# A minibinder against a diphthamide synthase domain-containing protein

The target is a diphthamide synthase domain-containing protein from Candidatus Bathyarchaeota.

Target sequence: MRLAALFTGGKDSTYAAHLAEGVGELLYLVTMTPRREDSWMFHTVNIHLAPLVAEAYGVEHVSAPTSGEKERELQDLRRVLEGLDVDAVVSGAIASNYQRRRIDALCHELGLKHITPLWGRDSAELLREMLEAGLTIMVTGVAALGLDERWLGRLIDEEALRELVELNRRFGLDVCGDGGEMETLVLDAPWFRHRVEILEAEGLWDGMRGVYRISRAELRPKG

Starting binder sequence: NEIEKLLKEVEKLIKALEKEAKKVDDPFKKKFIRRAIRAMKERGKKLNAEDLKEMIKYAEQLL

Modelled complex:
Amino acid sequence: MRLAALFTGGKDSTYAAHLAEGVGELLYLVTMTPRREDSWMFHTVNIHLAPLVAEAYGVEHVSAPTSGEKERELQDLRRVLEGLDVDAVVSGAIASNYQRRRIDALCHELGLKHITPLWGRDSAELLREMLEAGLTIMVTGVAALGLDERWLGRLIDEEALRELVELNRRFGLDVCGDGGEMETLVLDAPWFRHRVEILEAEGLWDGMRGVYRISRAELRPKG
Amino acid sequence: NEIEKLLKEVEKLIKALEKEAKKVDDPFKKKFIRRAIRAMKERGKKLNAEDLKEMIKYAEQLL
């Protein structure tokens, strides 16, 4: 079974791609890149790094522009998938029925399977599993009660996981940030061909949300 | 008592944040405010006074 994985370079898409290698051959990592300018678009600040993380992963990367409009985004993804010789699409969806259903419908129309290895997983258990699997995860965005600017650029270790679990208990934070509460970039994993080194970045904080804007990063040898 | 007073303040903040979310044009800020409202509604009654004070302080920063 030949796979294309939807890919941002974040923890969910990276780990979902890895788990899917257990059931198929991962041929492509696919990133949809919004063209729309926004004075403060939290979720797109570091999307330009997805090709670099894909190169570190060691799988062919396909990047395609999209208008950023919801209706148009699926049509843009459709065009990309029609050009790929694959049998299935992998996504990092955990709990968002809206997102899953949109991709399900597209895959059904194209005769493709939709594989969601993270679906329905407990967020705290899933994040612990990622750490135990050896992912080096950097926090690149925060937008939730209890998360402040000190999280920007932080690597998620066991202490960070305990803090996120406590924030879930106190304030209802999703530990994996599935609702956009936290954005991440994966810098390394045991199956990566290279590691990602951040060379230039800045934290931007407005009092309620923040981003770790990475302006320069490079691939480095493992080890 | 102290918890009842803090919960009444949380209720006032929820209403103020609901009005603020309607006025905000930035879809991310609007989503952020709505998440804060949800947390206050779902968790507020379960929190001790110290946690309620922290929730209130954070919510006030959103206004």
């Amino acid at each position: 079974m030949r796979l294309a994985a939807l890919f941002t370079g974040g923890k969910d898409s990276t780990y979902a791609a890895h788990l899917a290698e257990g059931v198929g051959e991962l041929l492509y990592l696919v990133t949809m890149t919004p063209r729309r300018e926004d004075s403060w678009m939290f979720h797109t600040v570091n999307i330009h790094l997805a090709p670099l993380v894909a190169e570190a992963y060691g799988v062919e990367h396909v990047s395609a522009p999209t208008s950023g409009e919801k209706e148009r985004e699926l049509q843009d993804l459709r065009r990309v998938l029609e050009g790929l010789d694959v049998d299935a699409v992998v996504s990092g969806a955990i709990a968002s029925n809206y997102q899953r259903r949109r991709i399900d419908a597209l895959c059904h129309e194209l005769g493709l399977k939709h594989i969601t290895p993270l679906w329905g997983r407990d967020s705290a258990e899933l994040l612990r599993e990622m750490l135990e699997a050896g992912l080096t995860i950097m926090v690149t965005g925060v937008a939730a009660l209890g998360l402040d600017e000190r999280w920007l650029g932080r690597l998620i270790d066991e202490e960070a996981l305990r803090e996120l679990v406590e924030l879930n208990r106190r304030f209802g934070l999703d530990v994996c940030g599935d609702g956009g509460e936290m954005e991440t970039l994966v810098l390394d994993a045991p199956w990566f061909r290279h590691r990602v080194e951040i060379l230039e970045a800045e934290g931007l904080w407005d009092g309620m949300r923040g981003v770790y804007r990475i302006s320069r990063a490079e691939l480095r040898p493992k080890g | 008592n102290e918890i009842e007073k803090l919960l009444k303040e949380v209720e006032k903040l929820i209403k103020a944040l609901e009005k603020e979310a309607k006025k905000v044009d930035d879809p991310f800020k609007k989503k952020f405010i709505r998440r804060a409202i949800r947390a206050m509604k779902e968790r507020g009654k379960k929190l001790n006074a110290e946690d309620l004070k922290e929730m209130i302080k954070y919510a006030e920063q959103l206004l």

All structures here are models, and every effect on binding is a computed estimate that no experiment has tested.

## The second helix and its flanking loops

The first variant, D26Y+K29A, is a poorer predicted binder than the starting design. Binder D26, in a loop, has no lasting partner, and tyrosine there only grazes target S39 and F42. In the second helix, alanine keeps the contact that K29 makes with target M208. Farther off, binder Y58 trades target A144 for G146, while binder E54 and M55 lose their contacts with target F171 and L145. This looser fit may explain the decline, and neither substitution is kept.

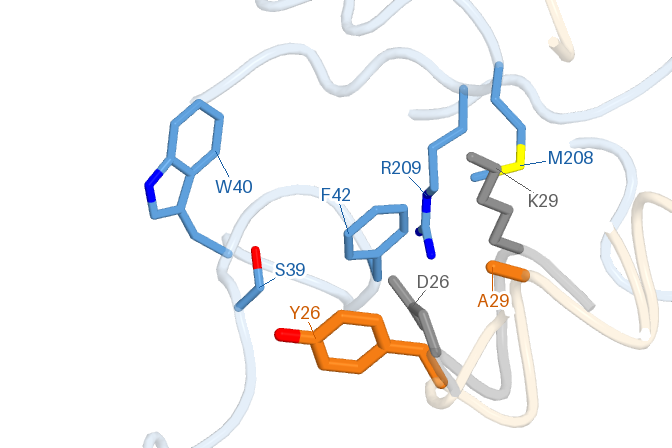
D26Y+K29A beside target S39, F42 and M208, with old side chains in gray, new ones in orange and target residues in blue. Only one of the repeated predictions is pictured each time, with dashes for its possible hydrogen bonds; the discussion ignores those that don't recur across predictions.

K31Y, made alone in the starting design, is predicted to bind far more weakly. The second-helix lysine only brushes target G179, yet with tyrosine the binder can no longer be placed reliably. A rigid ring may be harder to accommodate than a flexible chain among these particular neighbors, though no contacts are available to confirm it.

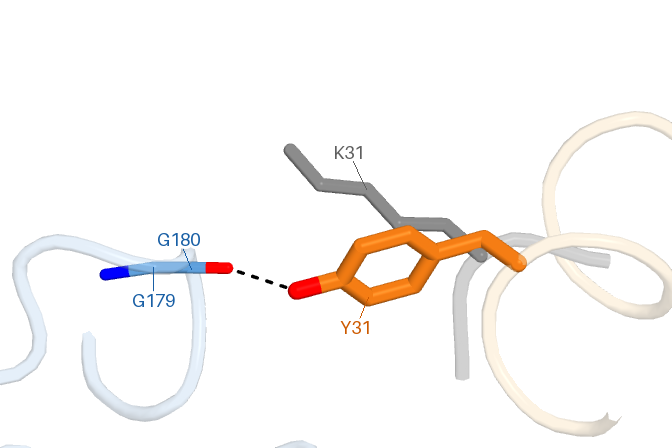
K31Y near target G179 and G180.

With F28I+R43V, computed binding also goes down sharply. In the starting design, these second-helix residues meet separate patches: F28 lies against target M41 and H43, and R43 against target F171 and G172. The variant has no dependable bound arrangement. Both replacements are shorter and branch close to the backbone, which could cost reach and helix stability, but their effects cannot be separated.

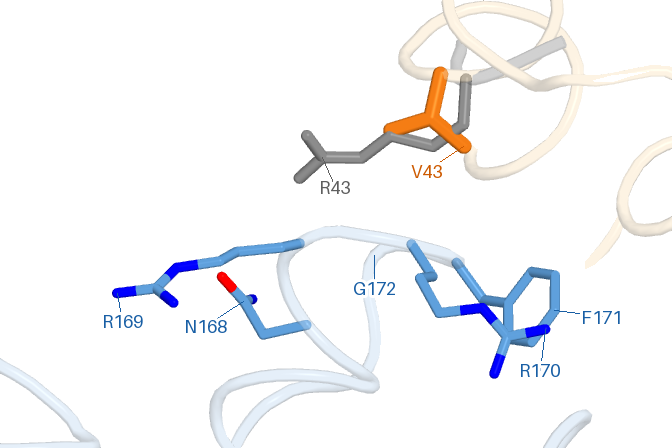
R43V beside the target segment from N168 to G172.

A39I+L47M is a much better predicted binder than the starting design. Binder A39, in the second helix, scarcely reaches target F171, whereas isoleucine rests against it. In the following loop, L47 touches target R170 and F171, and methionine retains only F171. Binder M55 gives up its contact with that ring, and binder Q61 gains one with target M208. Fuller hydrophobic cover of F171 is a plausible cause, although neither substitution is tested alone. Both are carried forward in the best design so far.

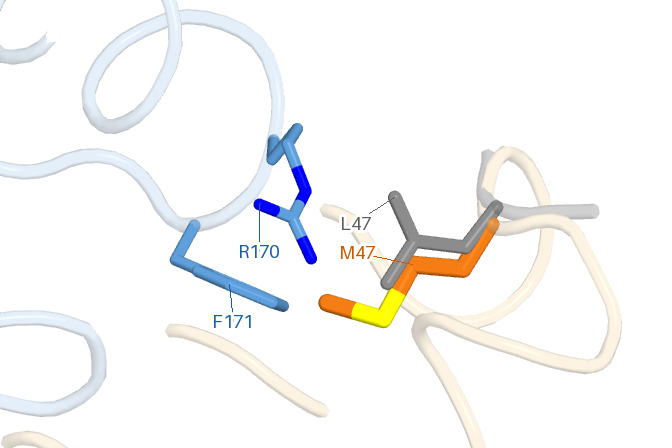
L47M next to target R170 and F171.

## The charged contacts at target R170 and E181

Adding D51E+L62V in the third helix greatly reduces predicted binding. Binder D51 forms a salt bridge with target R170 and also touches F171. The longer glutamate pairs with target R169 as well as R170, but leaves F171 and approaches the like charge of target E166. Valine at 62 still meets target M208, while binder Y58 and Q61 lose it, and binder R43 loses a hydrogen bond to the backbone of target N168. An added salt bridge apparently need not pay for repulsion and lost packing. The pair is dropped.

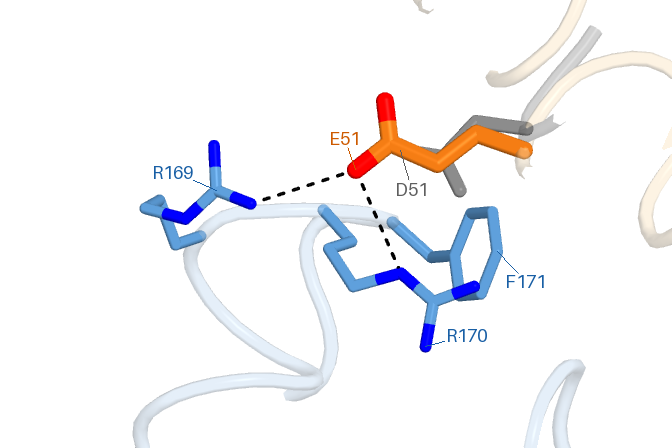
D51E with target R169, R170 and F171.

R35N+D51K+Y58K is predicted to bind far worse than the best design so far. Before the change, binder R35 hydrogen-bonds to the backbone of target A143 and G179, D51 pairs with target R170, and Y58 covers target A144, L145 and M208. Afterward, no convincing complex emerges. Each substitution has a possible cost: asparagine shortens the reach at 35, lysine at 51 puts a positive charge opposite an arginine, and lysine at 58 brings charge to a nonpolar patch.

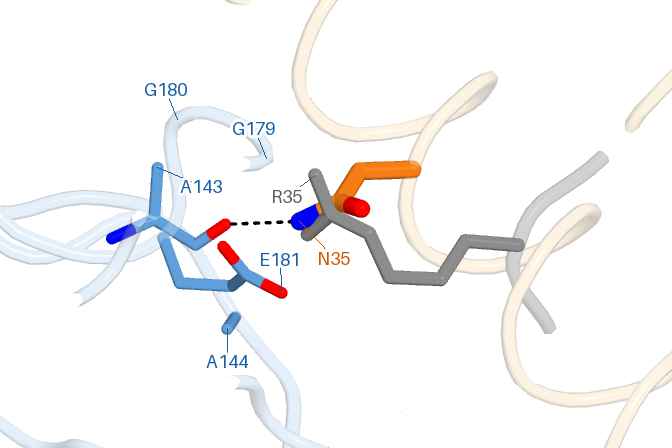
R35N near target A143, G179 and E181.

## The surface around target A143 and M208

F28W+K31Y+Y58F improves predicted binding and becomes the best design so far. In the preceding design, binder F28 only skims target R209. The larger tryptophan lies against target W40, F42, A143 and R209 and hydrogen-bonds to the W40 backbone. Y31 exchanges the lysine's hydrogen bond to target G179 for bonds to the backbone of A143 and G180. F58 keeps target L145 and M208 but lets go of A144. Meanwhile, binder R35 swaps its backbone hydrogen bonds for a salt bridge with target E181.

K31Y, so damaging alone in the starting design, is thus compatible with a gain here. Its companions or the earlier A39I+L47M may create a setting in which the ring fits.

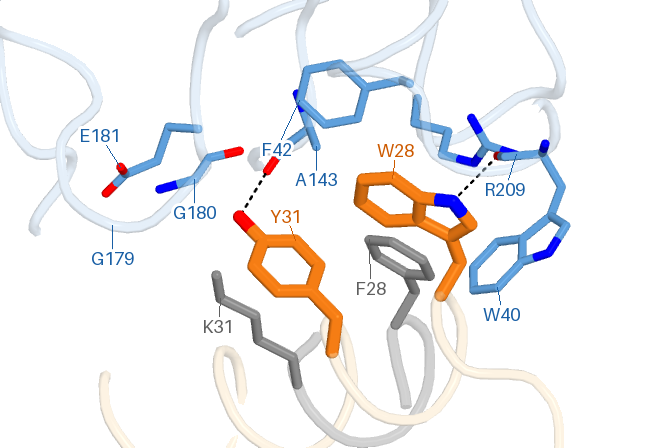
F28W+K31Y among target W40, F42, A143, G180 and R209.

Computed binding falls steeply with D51Y+Q61L+L62W, all in the third helix. Tyrosine removes the charge that pairs with target R170, leucine replaces a glutamine at the fringe of target M208, and tryptophan puts a bulky ring where L62 already meets that methionine. The variant's position on the target is uncertain, so lost charge pairing and crowding are only possible explanations.

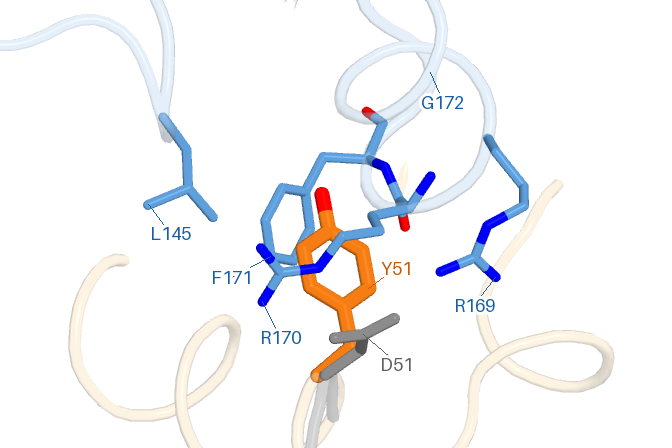
D51Y, with the variant laid onto the earlier design's pose, near target L145, R170 and F171.

F32H+D51N+Q61D is likewise a far poorer predicted binder than the best design so far. Binder F32, in the second helix, sits against target A143, M208 and R209, and histidine offers a smaller, more polar ring. Asparagine preserves the shape of D51 without its charge, and aspartate introduces an acid near target M208. The model settles on no trustworthy complex, leaving each substitution's share unknown.

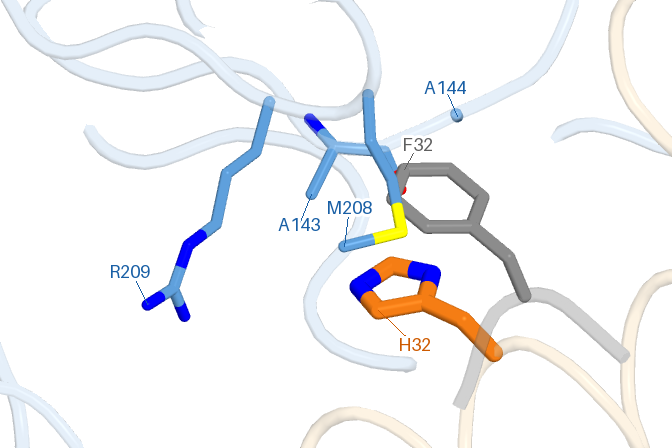
F32H beside target A143, A144, M208 and R209.

## Along the third helix

Q61R leaves predicted binding essentially unchanged and is not kept. The glutamine has only a glancing contact with target M208, while arginine reaches the backbone of target G207 and forms a hydrogen bond. At the rim of an interface, such a bond may do little more than replace one with water.

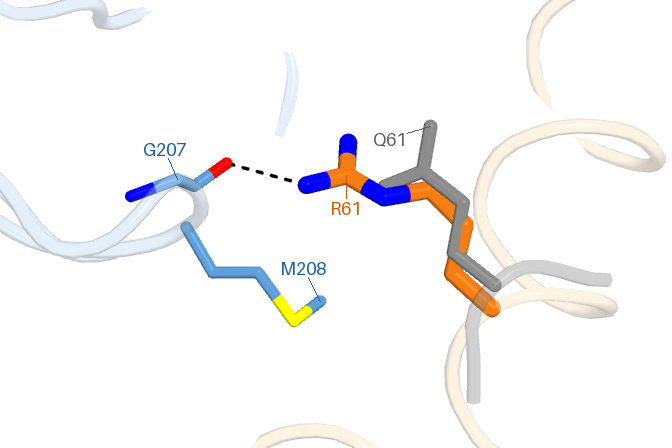
Q61R next to target G207 and M208.

D51T+F58L is predicted to bind much more weakly than the best design so far. Threonine cannot reproduce the salt bridge from D51 to target R170, and leucine offers less surface than F58 to target L145 and M208. Either loss could matter, but the variant yields no reliable binding geometry in which to check.

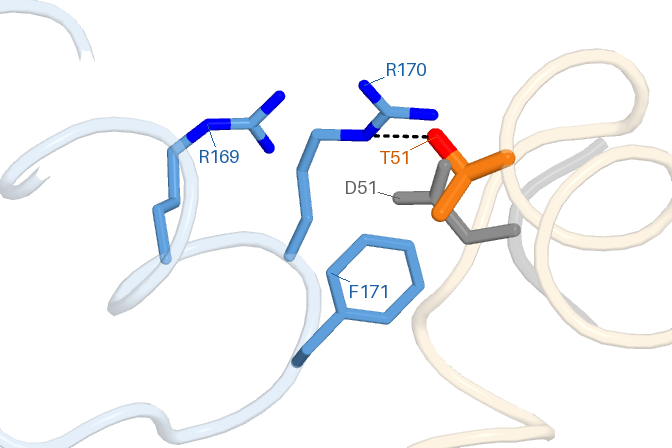
D51T near target R169, R170 and F171.

With Q61E, predicted binding is reduced. The glutamine's faint contact with target M208 disappears, glutamate finds no steady partner, and binder P27 loses touch with target W40. Since the two side chains are similar in size and arginine is tolerated here, the negative charge is the likely liability. Glutamine stays.

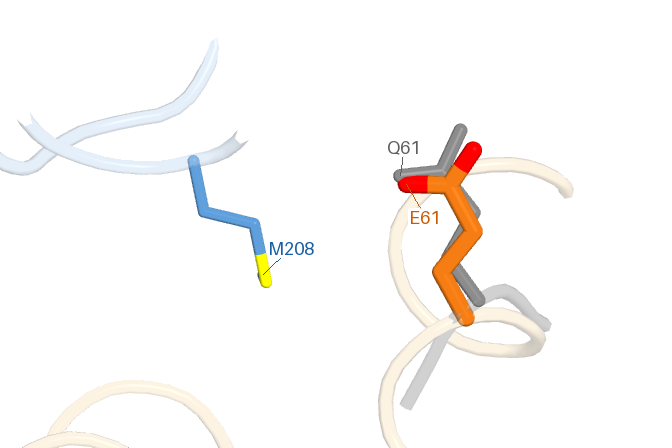
Q61E with target M208.

## The middle of the second helix

F32Y+R35Q+I39V makes a far poorer predicted binder than the best design so far. Y32 retains the contacts of phenylalanine and adds hydrogen bonds to the backbone of target M208 and R209. Q35 gives up the salt bridge with target E181, which binder R38 takes over, and instead bonds to the backbone of target A143 and touches A144. V39 still meets target F171, while binder W28 loses target A143. These contacts do not readily explain so large a decline.

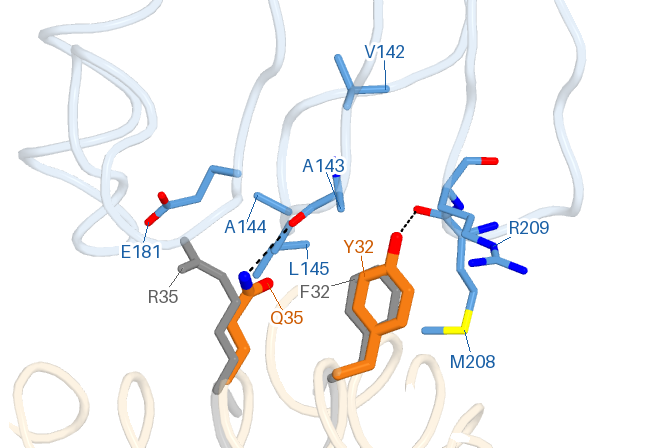
F32Y+R35Q among target A143, A144, E181, M208 and R209.

R35Q alone is predicted to bind more tightly, and it joins the best design so far. In place of arginine's salt bridge with target E181, glutamine hydrogen-bonds to the backbone of target A143 and L145 and rests on A144. Binder I39 now reaches target L145, and binder R43 regains target F171. A shorter, neutral amide seems to suit this stretch of backbone and may let the helix sit closer.

The previous variant's decline therefore points to F32Y, I39V or their interplay with glutamine. Burying a hydroxyl at 32 or trimming hydrophobic bulk at 39 could each be costly.

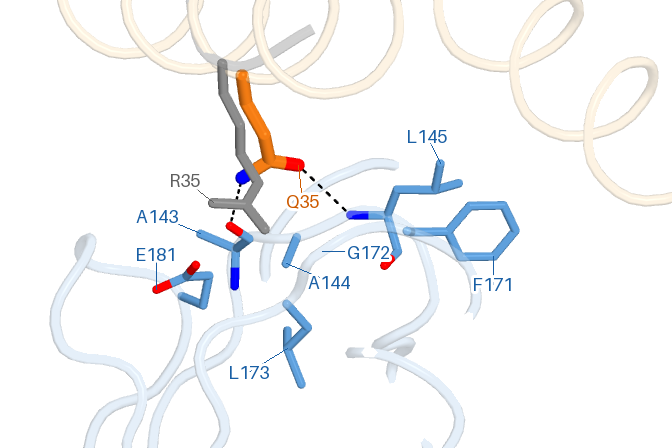
R35Q beside target A143, A144, L145 and E181.

## The rim and the patch at target L145 and F171

With A21L+Q61R, computed binding stays about level. Binder position 21, in the first helix, makes no persistent target contact as either alanine or leucine. R61 again turns a marginal contact into a hydrogen bond with the backbone of target G207, again without evident benefit. Neither substitution is retained.

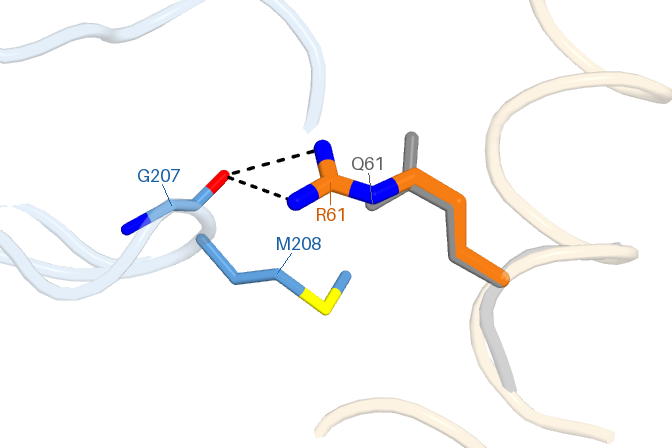
Q61R near target G207 and M208.

E54M is predicted to bind about as well as the best design so far and is not adopted. This third-helix glutamate forms a salt bridge with target R170 and touches F171, and methionine keeps only the latter contact. Binder R43 also loses target F171 and its hydrogen bond to the R169 backbone. The salt bridge from 54 appears replaceable, perhaps because D51 remains to pair with the arginine or because nonpolar packing compensates.

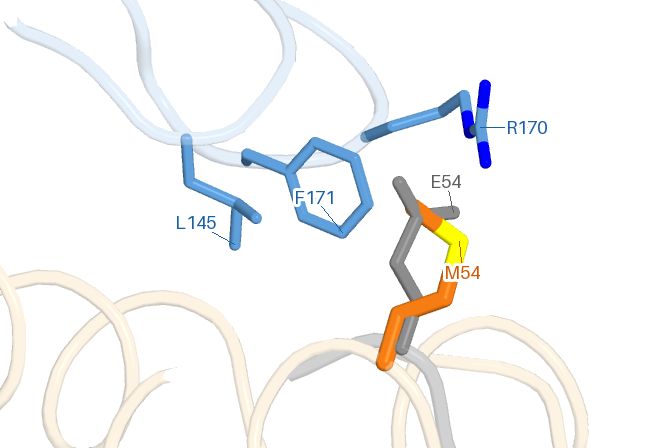
E54M with target L145, R170 and F171.

E54M+M55L also brings no appreciable change in predicted binding and is set aside. M54 again keeps target F171 without the salt bridge, and leucine at neighboring position 55 meets target L145 as methionine does. Either hydrophobic side chain seems adequate there.

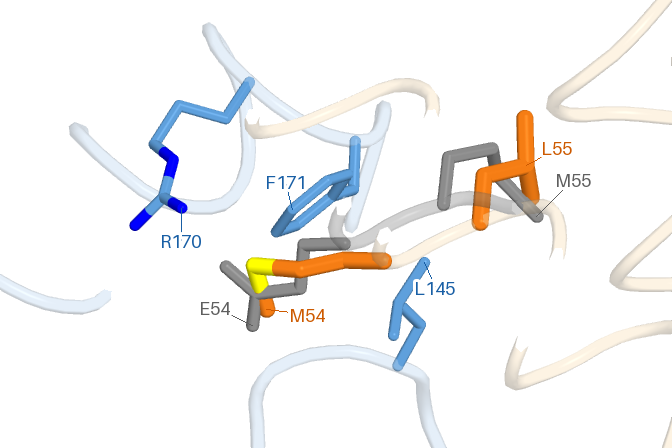
E54M+M55L beside target L145, R170 and F171.

## The interface as a whole

The best design overall carries F28W+K31Y+R35Q+A39I+L47M+Y58F. It is predicted to bind far better than the starting design, and its interface is modeled with confidence.

Final binder sequence: NEIEKLLKEVEKLIKALEKEAKKVDDPWKKYFIRQAIRIMKERGKKMNAEDLKEMIKFAEQLL

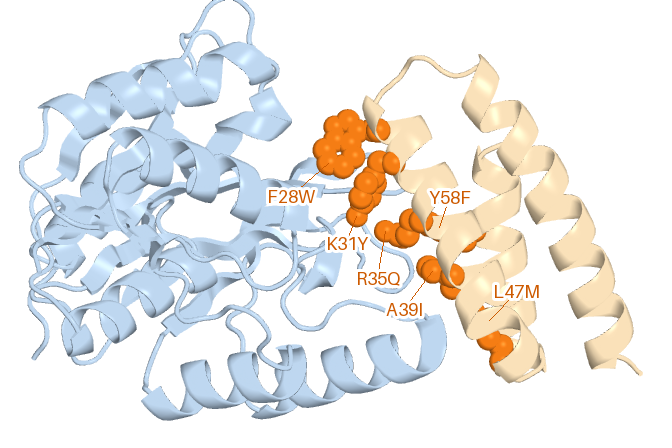
The whole final complex, with the target in pale blue, the binder in pale orange and side chains that differ from the start as orange spheres.

The predictions favor hydrophobic cover for target F171, L145 and M208. Binder I39 and M47 meet F171; I39, M55 and F58 meet L145; and F32, F58 and L62 meet M208. Around target A143, they favor aromatic side chains at binder positions 28, 31 and 32, with Y31 and the neutral amide of Q35 hydrogen-bonding to the target backbone. Of the retained substitutions, only R35Q shows its benefit in isolation, and Y31 depends on its setting.

Opposite target R170, the predictions favor aspartate at binder position 51. Every variant that replaces it fares far worse, even with glutamate, although each carries other substitutions too. Binder positions 21, 54 and 55 accept the hydrophobic replacements tried, and position 61 accepts glutamine or arginine. The computed results argue against an acid at 61, against combinations that shrink the hydrophobic side chains covering these patches or make them more polar, and against treating an extra hydrogen bond or salt bridge as a gain in itself.